The starting design is a 71-residue minibinder that lays two helices and the loop between them against a HEPN domain-containing protein from Umezawaea.

Target: MNDRNVLDRLAHVERMLSDARTLDGVRVRCGAWLLRTTLERAVVALCAARCGPNGSMHAMLLSLPRYLDDDVAEDTAQLWHALCRAAHHHDYEIAPTVDELRGWHCDTARLADALLAELPDLLPRPRVEAGSRRRG

Starting binder: MSKFDVEFLEETFEFFKQLVIDYPEEMDEEDIEEFLDFFDDLVDESENFTEEDKEYLKNYIKEFKEEVKRR

In silico complex, binder last:
């Protein structure tokens, strides 16, 4: 499944990482925030396509094993929590590192792809075009 | 040092603005407000910005918010 919005966000974080000589706590937090929103978009898209999004991101993450391997669902939830902490990090806390952001970028790309691959067929249910049109 | 951070945030705002332009059906008011709240907090909490830079960035965020609302 190709989601241009997701791909554009991932590409932007990749550009941030390519200029690693200027990365600091501000840029890593911004990168983590973008990755979190990317992952959330994929989770919401999957839940919406299956039974409709319901409740919080936590509730949707708990529902993921209904659609995904347990390992993928667990990895998604763990990554989401890590990205939340990184994006809302305060100055008095230890900031995430560039290497952590690079790992999160790779994981987000992998997990978003796995989530979006589980979307139902975007085409209508098996075509009834012949049957529907033949109702003359 | 703070010049690089200001330019970085401007580039990120322009990227987000482009997402709103490119994907208007996918970017609702809540998404945009979440982005703006995050960057407002980032500007306020960073020790890398002078008060002058913070005021500039706050105004930049405000202008972006108003521009998006006109869409």
């Amino acid at each position: 499944m190709n989601d241009r919005n997701v791909l554009d966000r991932l590409a932007h974080v990749e550009r941030m990482l390519s200029d690693a000589r200027t990365l600091d706590g501000v840029r890593v937090r911004c990168g983590a925030w973008l990755l979190r929103t990317t992952l959330e978009r994929a989770v919401v898209a999957l839940c919406a396509a299956r039974c409709g999004p319901n409740g919080s991101m936590h509730a949707m993450l708990l529902s993921l094993p209904r659609y995904l391997d347990d390992d993928v669902a667990e990895d998604t939830a763990q990554l989401w929590h890590a990205l939340c902490r990184a994006a809302h990090h305060h100055d008095y806390e230890i900031a995430p590192t560039v290497d952590e952001l690079r790992g999160w970028h790779c994981d987000t790309a992998r997990l978003a792809d796995a989530l979006l691959a589980e979307l139902p067929d975007l085409l209508p249910r098996p075509r009834v075009e012949a049957g529907s049109r033949r109702r003359g | 040092m703070s010049k690089f951070d200001v330019e970085f945030l401007e580039e990120t705002f322009e990227f987000f603005k482009q997402l709103v332009i490119d994907y208007p059906e996918e970017m609702d008011e809540e998404d945009i407000e979440e982005f703006l709240d995050f960057f407002d907090d980032l500007v306020d909490e960073s020790e890398n910005f002078t008060e002058e830079d913070k005021e500039y960035l706050k105004n930049y965020i405000k202008e972006f918010k108003e521009e998006v609302k006109r869409r």

Every structure and outcome here is computed, not measured. The binder's first helix sets Phe8, Phe15 and Leu19 against the target, its loop contributes Tyr23 and Glu26, and its second helix adds Phe35, Phe38 and Leu42. Each round tests swaps in the binder against the baseline, the best design so far.

## Round 1

Q: Could you help me understand the effect of Glu7Lys on how well the binder recognises the target?

A: Predicted recognition looks essentially the same. This first-helix position makes no steady target contact with either charge, which probably explains the indifference. The baseline stays.

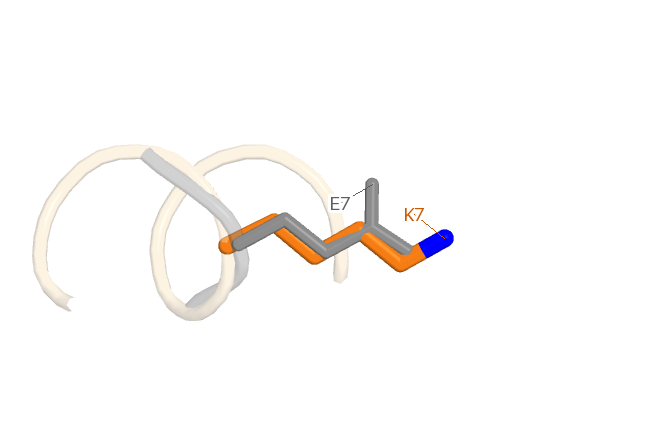
Glu7Lys, with the old side chain gray and the new one orange; target residues, blue elsewhere, are too distant to draw. Here and below, any dashes link polar atoms that lie close in one sampled model; the discussion ignores those that don't recur across predictions.

## Round 2

Q: Would Met1Ser hurt the binder's grip on the target?

A: No, it is predicted to improve it. Neither residue at the binder's N-terminus touches the target steadily, so the contacts do not explain the gain. Ser1 joins the baseline.

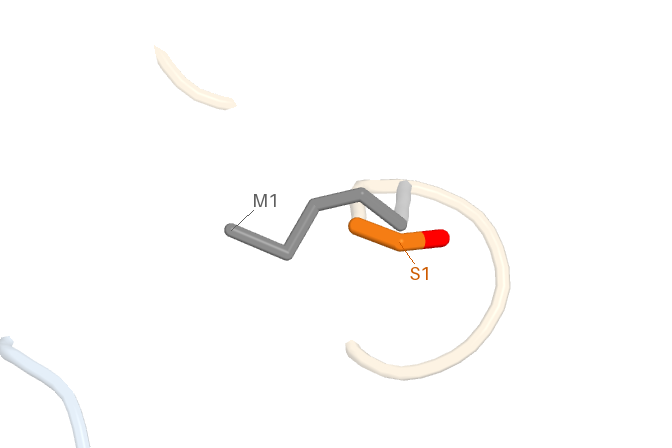
Met1Ser, with no target residue near enough to draw.

## Round 3

Q: How does Phe4Glu alter the way the binder recognises the target?

A: Modelled recognition is about unchanged. The first-helix ring rests against target Arg21, whereas glutamate only grazes target Thr22, suggesting that this packing contributes little. Phe4 stays.

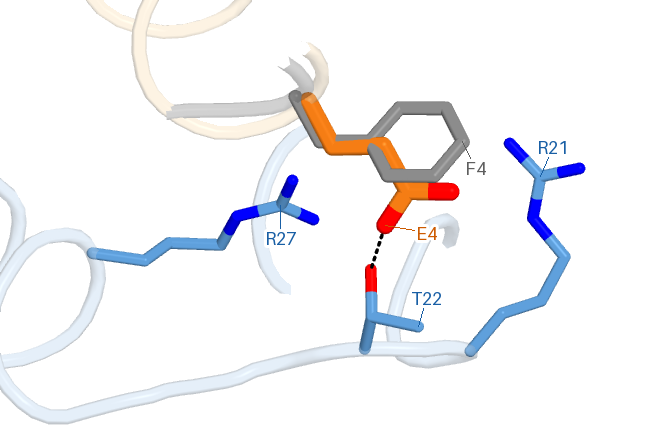
Phe4Glu beside target Arg21, Thr22 and Arg27.

## Round 4

Q: Is pairing Phe15Asp with Leu42Asn deleterious to binding?

A: Yes, severely so in the prediction, which finds no reliable placement for the binder. In the baseline, Phe15 lies against target Asp8, Arg9, His12 and Leu34, and Leu42 against target Val26 and Arg29. Small polar groups plausibly strip hydrophobic contact from both helices, though neither swap can be blamed individually. Both are dropped.

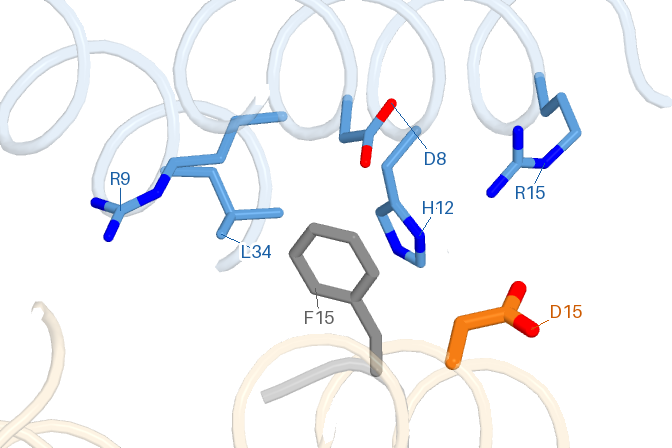
Phe15Asp among target Asp8, Arg9, His12 and Leu34.

## Round 5

Q: What effect does Leu42Tyr have on recognition?

A: Predicted recognition suffers. Tyrosine keeps the contact with target Val26 but loses target Arg29, and the binder shifts. New contacts form elsewhere, but binder Tyr23 loses its packing and backbone hydrogen bond with target Arg4. The ring may be too bulky for this second-helix site. Leu42 stays.

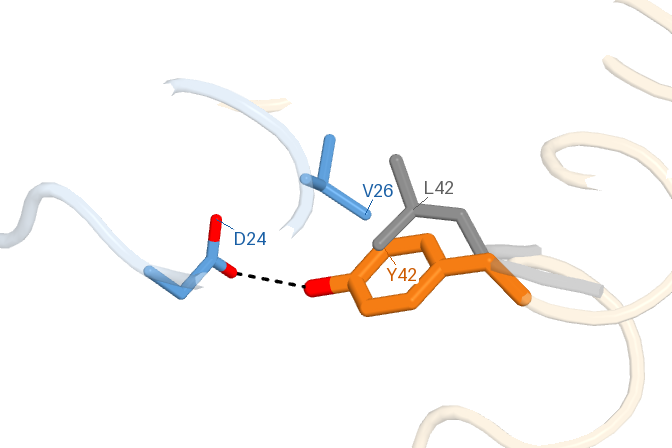
Leu42Tyr near target Asp24 and Val26, with the old binder overlaid on the new pose.

## Round 6

Q: Would Asp5Glu together with Glu34Asp hurt the binder's grip?

A: No, the computed grip improves. In the first helix, Glu5 gives up the salt bridge to target Arg27 and remains near the like-charged target Asp24. In the second, the shorter Asp34 keeps the salt bridge to target Arg36 but stops packing against target Trp33. These losses do not explain the gain, and neither swap can claim it alone. Both enter the baseline.

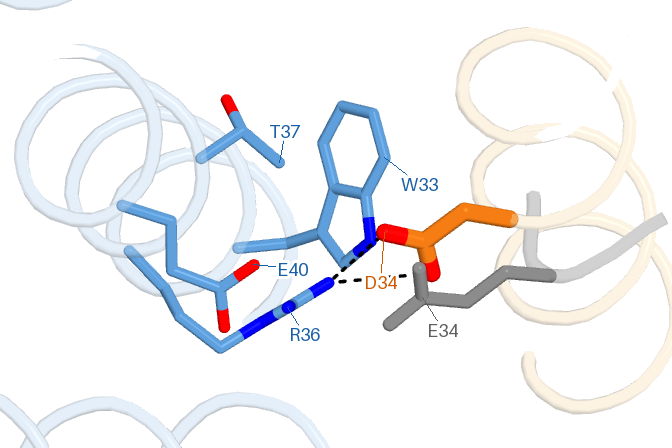
Glu34Asp beside target Trp33, Arg36 and Glu40.

## Round 7

Q: How do Phe8Tyr and Phe15Trp together alter recognition?

A: Predicted recognition worsens sharply. Tyr8 hydrogen-bonds to target Arg27 and meets target Asp19 and Leu23, but leaves target Met16, Val26 and Cys30. Trp15 hydrogen-bonds to target His12 but leaves target Asp8 and Arg9. The new bonds seem poor compensation for close-fitting phenylalanines, although the swaps' shares are unknown. Neither is kept.

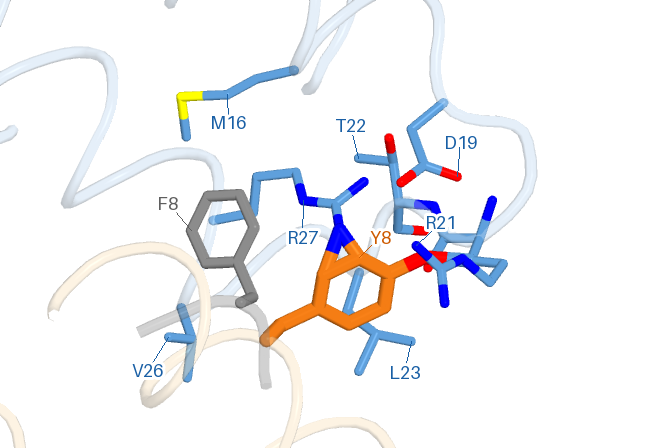
Phe8Tyr among target Met16, Asp19, Leu23, Val26 and Arg27.

## Round 8

Q: Is Leu19Arg deleterious to binding?

A: Yes, it is predicted to be highly deleterious. Leucine, late in the first helix, packs against target Arg9; arginine instead forms a salt bridge with target Asp8. Despite new contacts elsewhere, binder Phe15 loses target Leu34 and binder Tyr23 loses its bond to the target Arg4 backbone. A long, charged side chain apparently unsettles its neighbours. Leu19 stays.

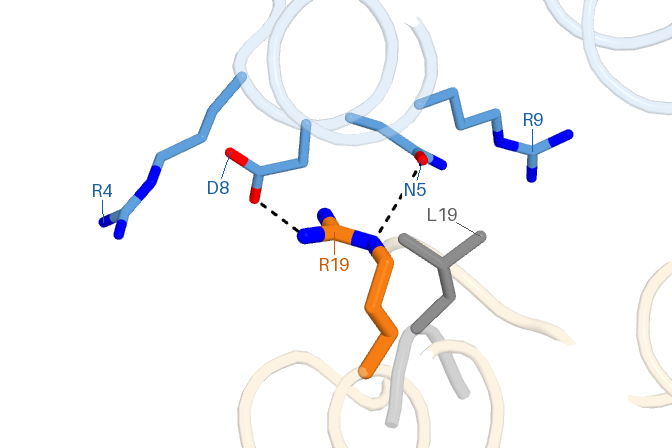
Leu19Arg beside target Arg4, Asn5, Asp8 and Arg9.

## Round 9

Q: Can you tell me what Glu25Pro does to recognition?

A: Modelled recognition suffers greatly. Neither residue holds a steady target contact, but the adjacent binder Glu26 loses its hydrogen bond to target Asn5. Proline restricts the backbone and may distort the loop that positions Glu26. The swap is dropped.

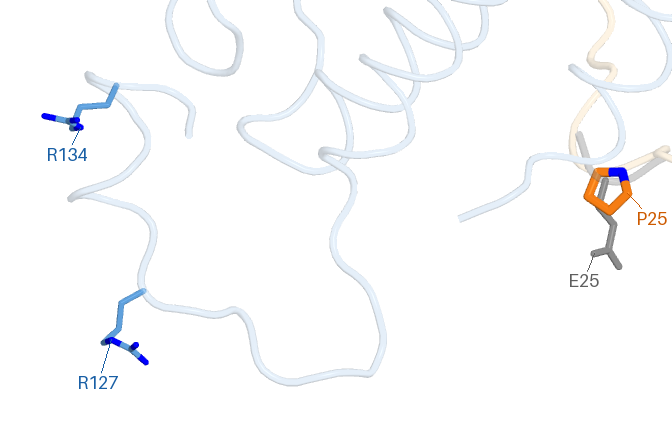
Glu25Pro with target Arg127 and Arg134.

## Round 10

Q: Would Glu26Val hurt the binder's grip?

A: Yes, it is expected to weaken binding considerably. From the loop, glutamate hydrogen-bonds to target Asn5 and forms a salt bridge with target Arg41. Short, nonpolar valine can do neither and only brushes them. Binder Asp31 picks up a bridge to target Arg41, apparently an inadequate substitute. Glu26 stays.

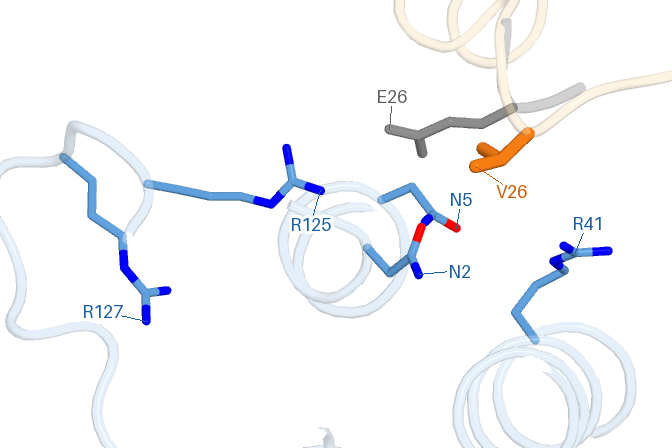
Glu26Val near target Asn2, Asn5 and Arg41.

## Round 11

Q: How does Leu42Val alter recognition?

A: Predicted recognition improves. Valine packs against target Arg29, as leucine does in this baseline, and binder Glu5 gains contact with target Leu23. Given the result with tyrosine, a compact hydrophobic side chain may let the binder settle more comfortably. Val42 joins the baseline.

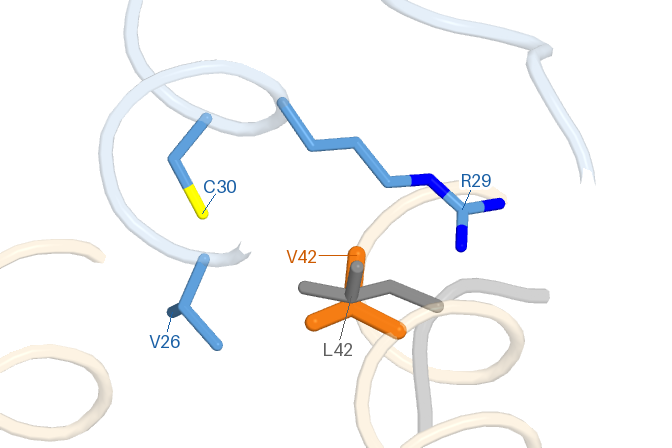
Leu42Val beside target Val26, Arg29 and Cys30.

## Round 12

Q: Is Ile21Leu deleterious to binding?

A: No, it is computed to be neutral. The swap exchanges similar hydrophobic side chains at a first-helix position where neither engages the target steadily. The baseline stays.

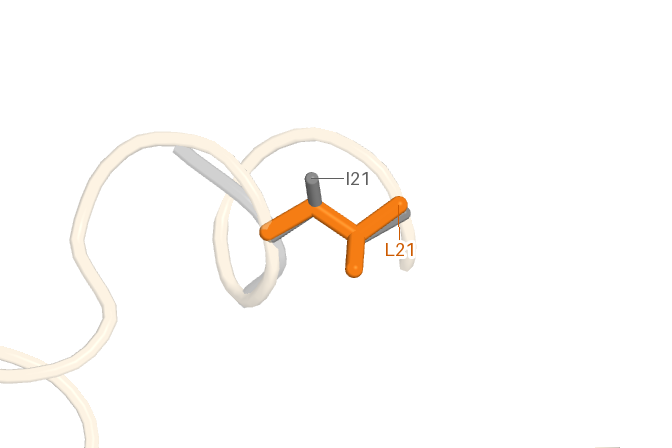
Ile21Leu, with no target residue within drawing range.

## Round 13

Q: Could you explain the effect of Phe8Met plus Glu47Arg on recognition?

A: Predicted recognition looks much the same. Methionine retains target Met16, Val26 and Arg27 but loses target Asp19, Thr22 and Cys30. In the loop after the second helix, Arg47 replaces a like-charge encounter with packing and a backbone hydrogen bond to target Asp91. A loss may offset a gain, or both swaps may matter little. Neither is kept.

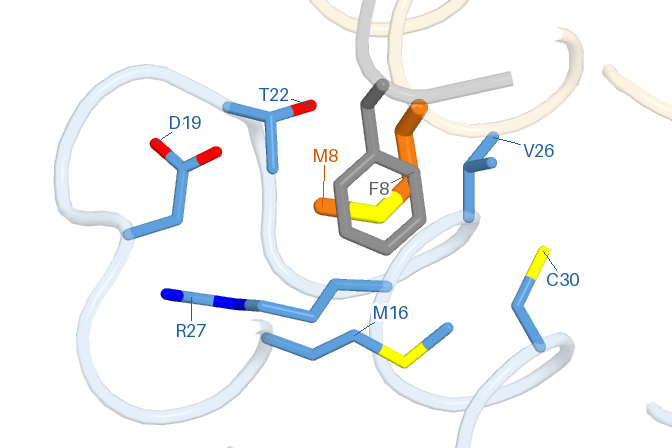
Phe8Met among target Met16, Val26, Arg27 and Cys30.

## Round 14

Q: Would Glu26Ile with Phe38Tyr hurt the binder's grip?

A: Yes, predicted binding weakens greatly. Ile26 loses target Arg41 and hardly reaches target Asn5. In the second helix, Tyr38 keeps target Trp33 and hydrogen-bonds to the target Ala87 backbone, but leaves target Arg29 and Cys30, and the binder shifts. The valine result suggests that losing Glu26 could suffice, so the tyrosine's role is uncertain. Both are dropped.

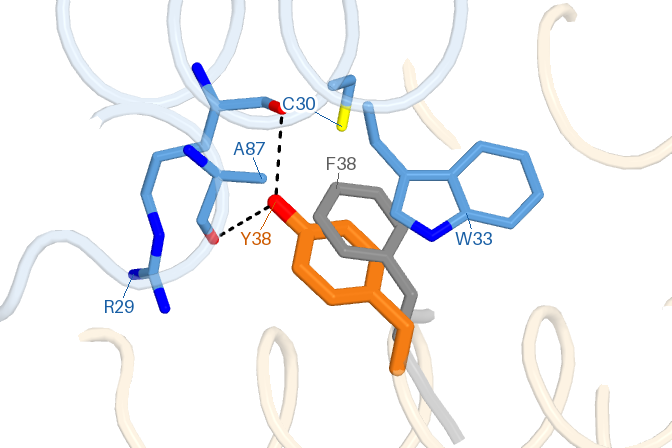
Phe38Tyr among target Arg29, Cys30, Trp33 and Ala87.

## Round 15

Q: How do Leu19Gln and Glu26Arg together alter recognition?

A: Computed recognition worsens drastically, leaving no dependable pose. The pair removes the leucine that packs against target Arg9 and puts a positive charge where glutamate paired with target Arg41. Repulsion is plausible, but this round cannot separate the swaps. Neither is kept.

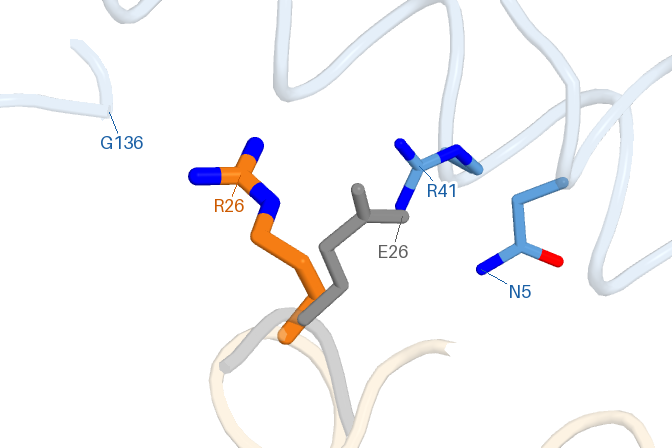
Glu26Arg near target Asn5 and Arg41, with the variant overlaid on the earlier pose.

## Round 16

Q: Is Leu19Gln alone deleterious to binding?

A: Yes, strongly so in the model. Glutamine trades packing against target Arg9 for a hydrogen bond to it, and binder Glu5 loses target Leu23. As with arginine here, a polar interaction seems unable to replace leucine's hydrophobic contact. The previous round's drop therefore need not come from Glu26Arg alone. Leu19 stays.

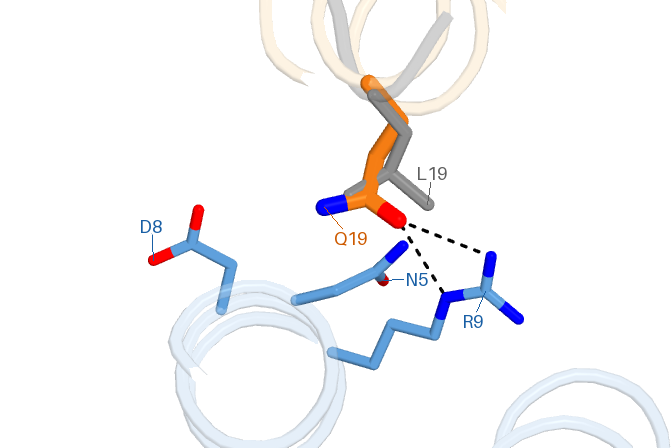
Leu19Gln beside target Asn5, Asp8 and Arg9.

## Round 17

Q: What does Asn48Gln do to recognition?

A: Predicted recognition is essentially the same. Both amides rest against target Leu23 from the loop after the second helix, so the extra length appears to matter little. Asn48 stays.

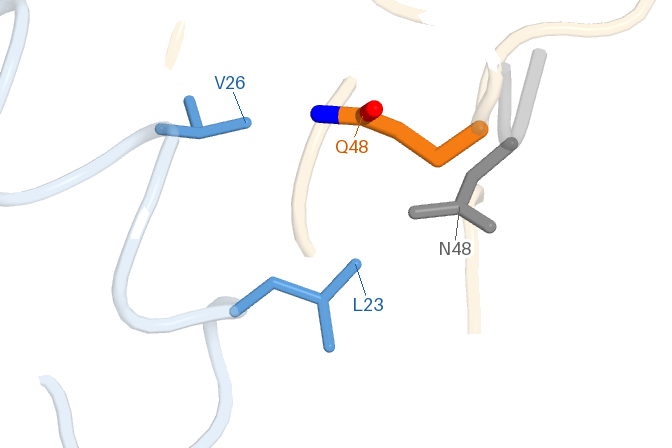
Asn48Gln beside target Leu23 and Val26.

## Round 18

Q: Would Glu26Lys with Phe35Leu hurt the binder's grip?

A: Yes, predicted binding falls steeply, and the binder cannot be placed with confidence. Lysine reverses the charge that paired with target Arg41, while leucine removes a second-helix ring that lay against target Trp33. The result fits the other Glu26 swaps and leaves the cost of Phe35Leu unknown. Both are dropped.

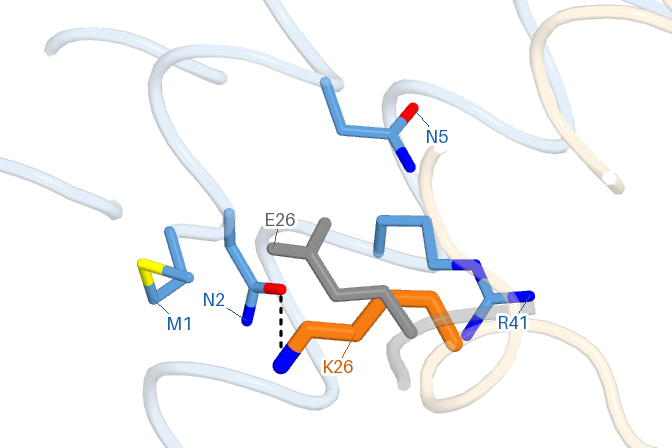
Glu26Lys near target Asn2, Asn5 and Arg41.

## Round 19

Q: How do Phe38Glu and Glu45Arg together alter recognition?

A: Modelled recognition worsens markedly, and the binder adopts a different pose. Glu38 forms a salt bridge with target Arg29 but abandons target Cys30 and Trp33. Further along the second helix, Arg45 loses glutamate's bridge to target Arg29 and finds no steady partner. Lost aromatic packing, reversed charge or both could be responsible. Neither swap is kept.

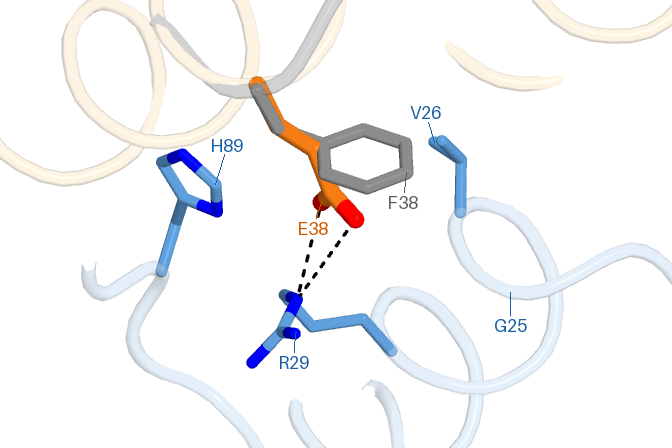
Phe38Glu near target Val26, Arg29 and His89, with the old binder overlaid on the new pose.

## The resulting design

The best design carries Met1Ser, Asp5Glu, Glu34Asp and Leu42Val. Its predicted binding is far better than the start's, and its interface is modelled with confidence.

Final binder: SSKFEVEFLEETFEFFKQLVIDYPEEMDEEDIEDFLDFFDDVVDESENFTEEDKEYLKNYIKEFKEEVKRR

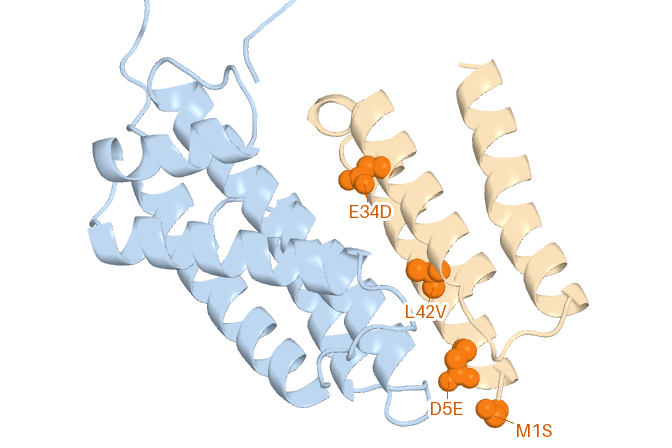
The final complex, with the target pale blue, the binder pale orange and side chains that differ from the start as orange spheres.

## What this target wants

The predictions favor hydrophobic packing along both binder helices, with an acidic anchor in the loop. The clearest preferences are binder Leu19 against target Arg9, binder Glu26 reaching target Asn5 and Arg41, and a compact valine at binder position 42 against target Arg29.

They also favor retaining binder Phe15 against target His12 and Leu34, binder Phe35 and Phe38 against target Trp33, and binder Phe8, or possibly methionine, near target Met16 and Val26, though these positions change only in paired swaps. In the final model, binder Tyr23 hydrogen-bonds to target Arg4 and Asp8, while binder Asp34 and Glu45 pair with target Arg36 and Arg29, respectively. Binder positions 4, 7, 21 and 48 tolerate the swaps tried.

The predictions argue against polar or charged side chains at binder position 19, proline at 25, loss of the acid at 26 and a bulky ring at 42. On this surface, a new hydrogen bond or salt bridge seldom appears to repay the packing it displaces.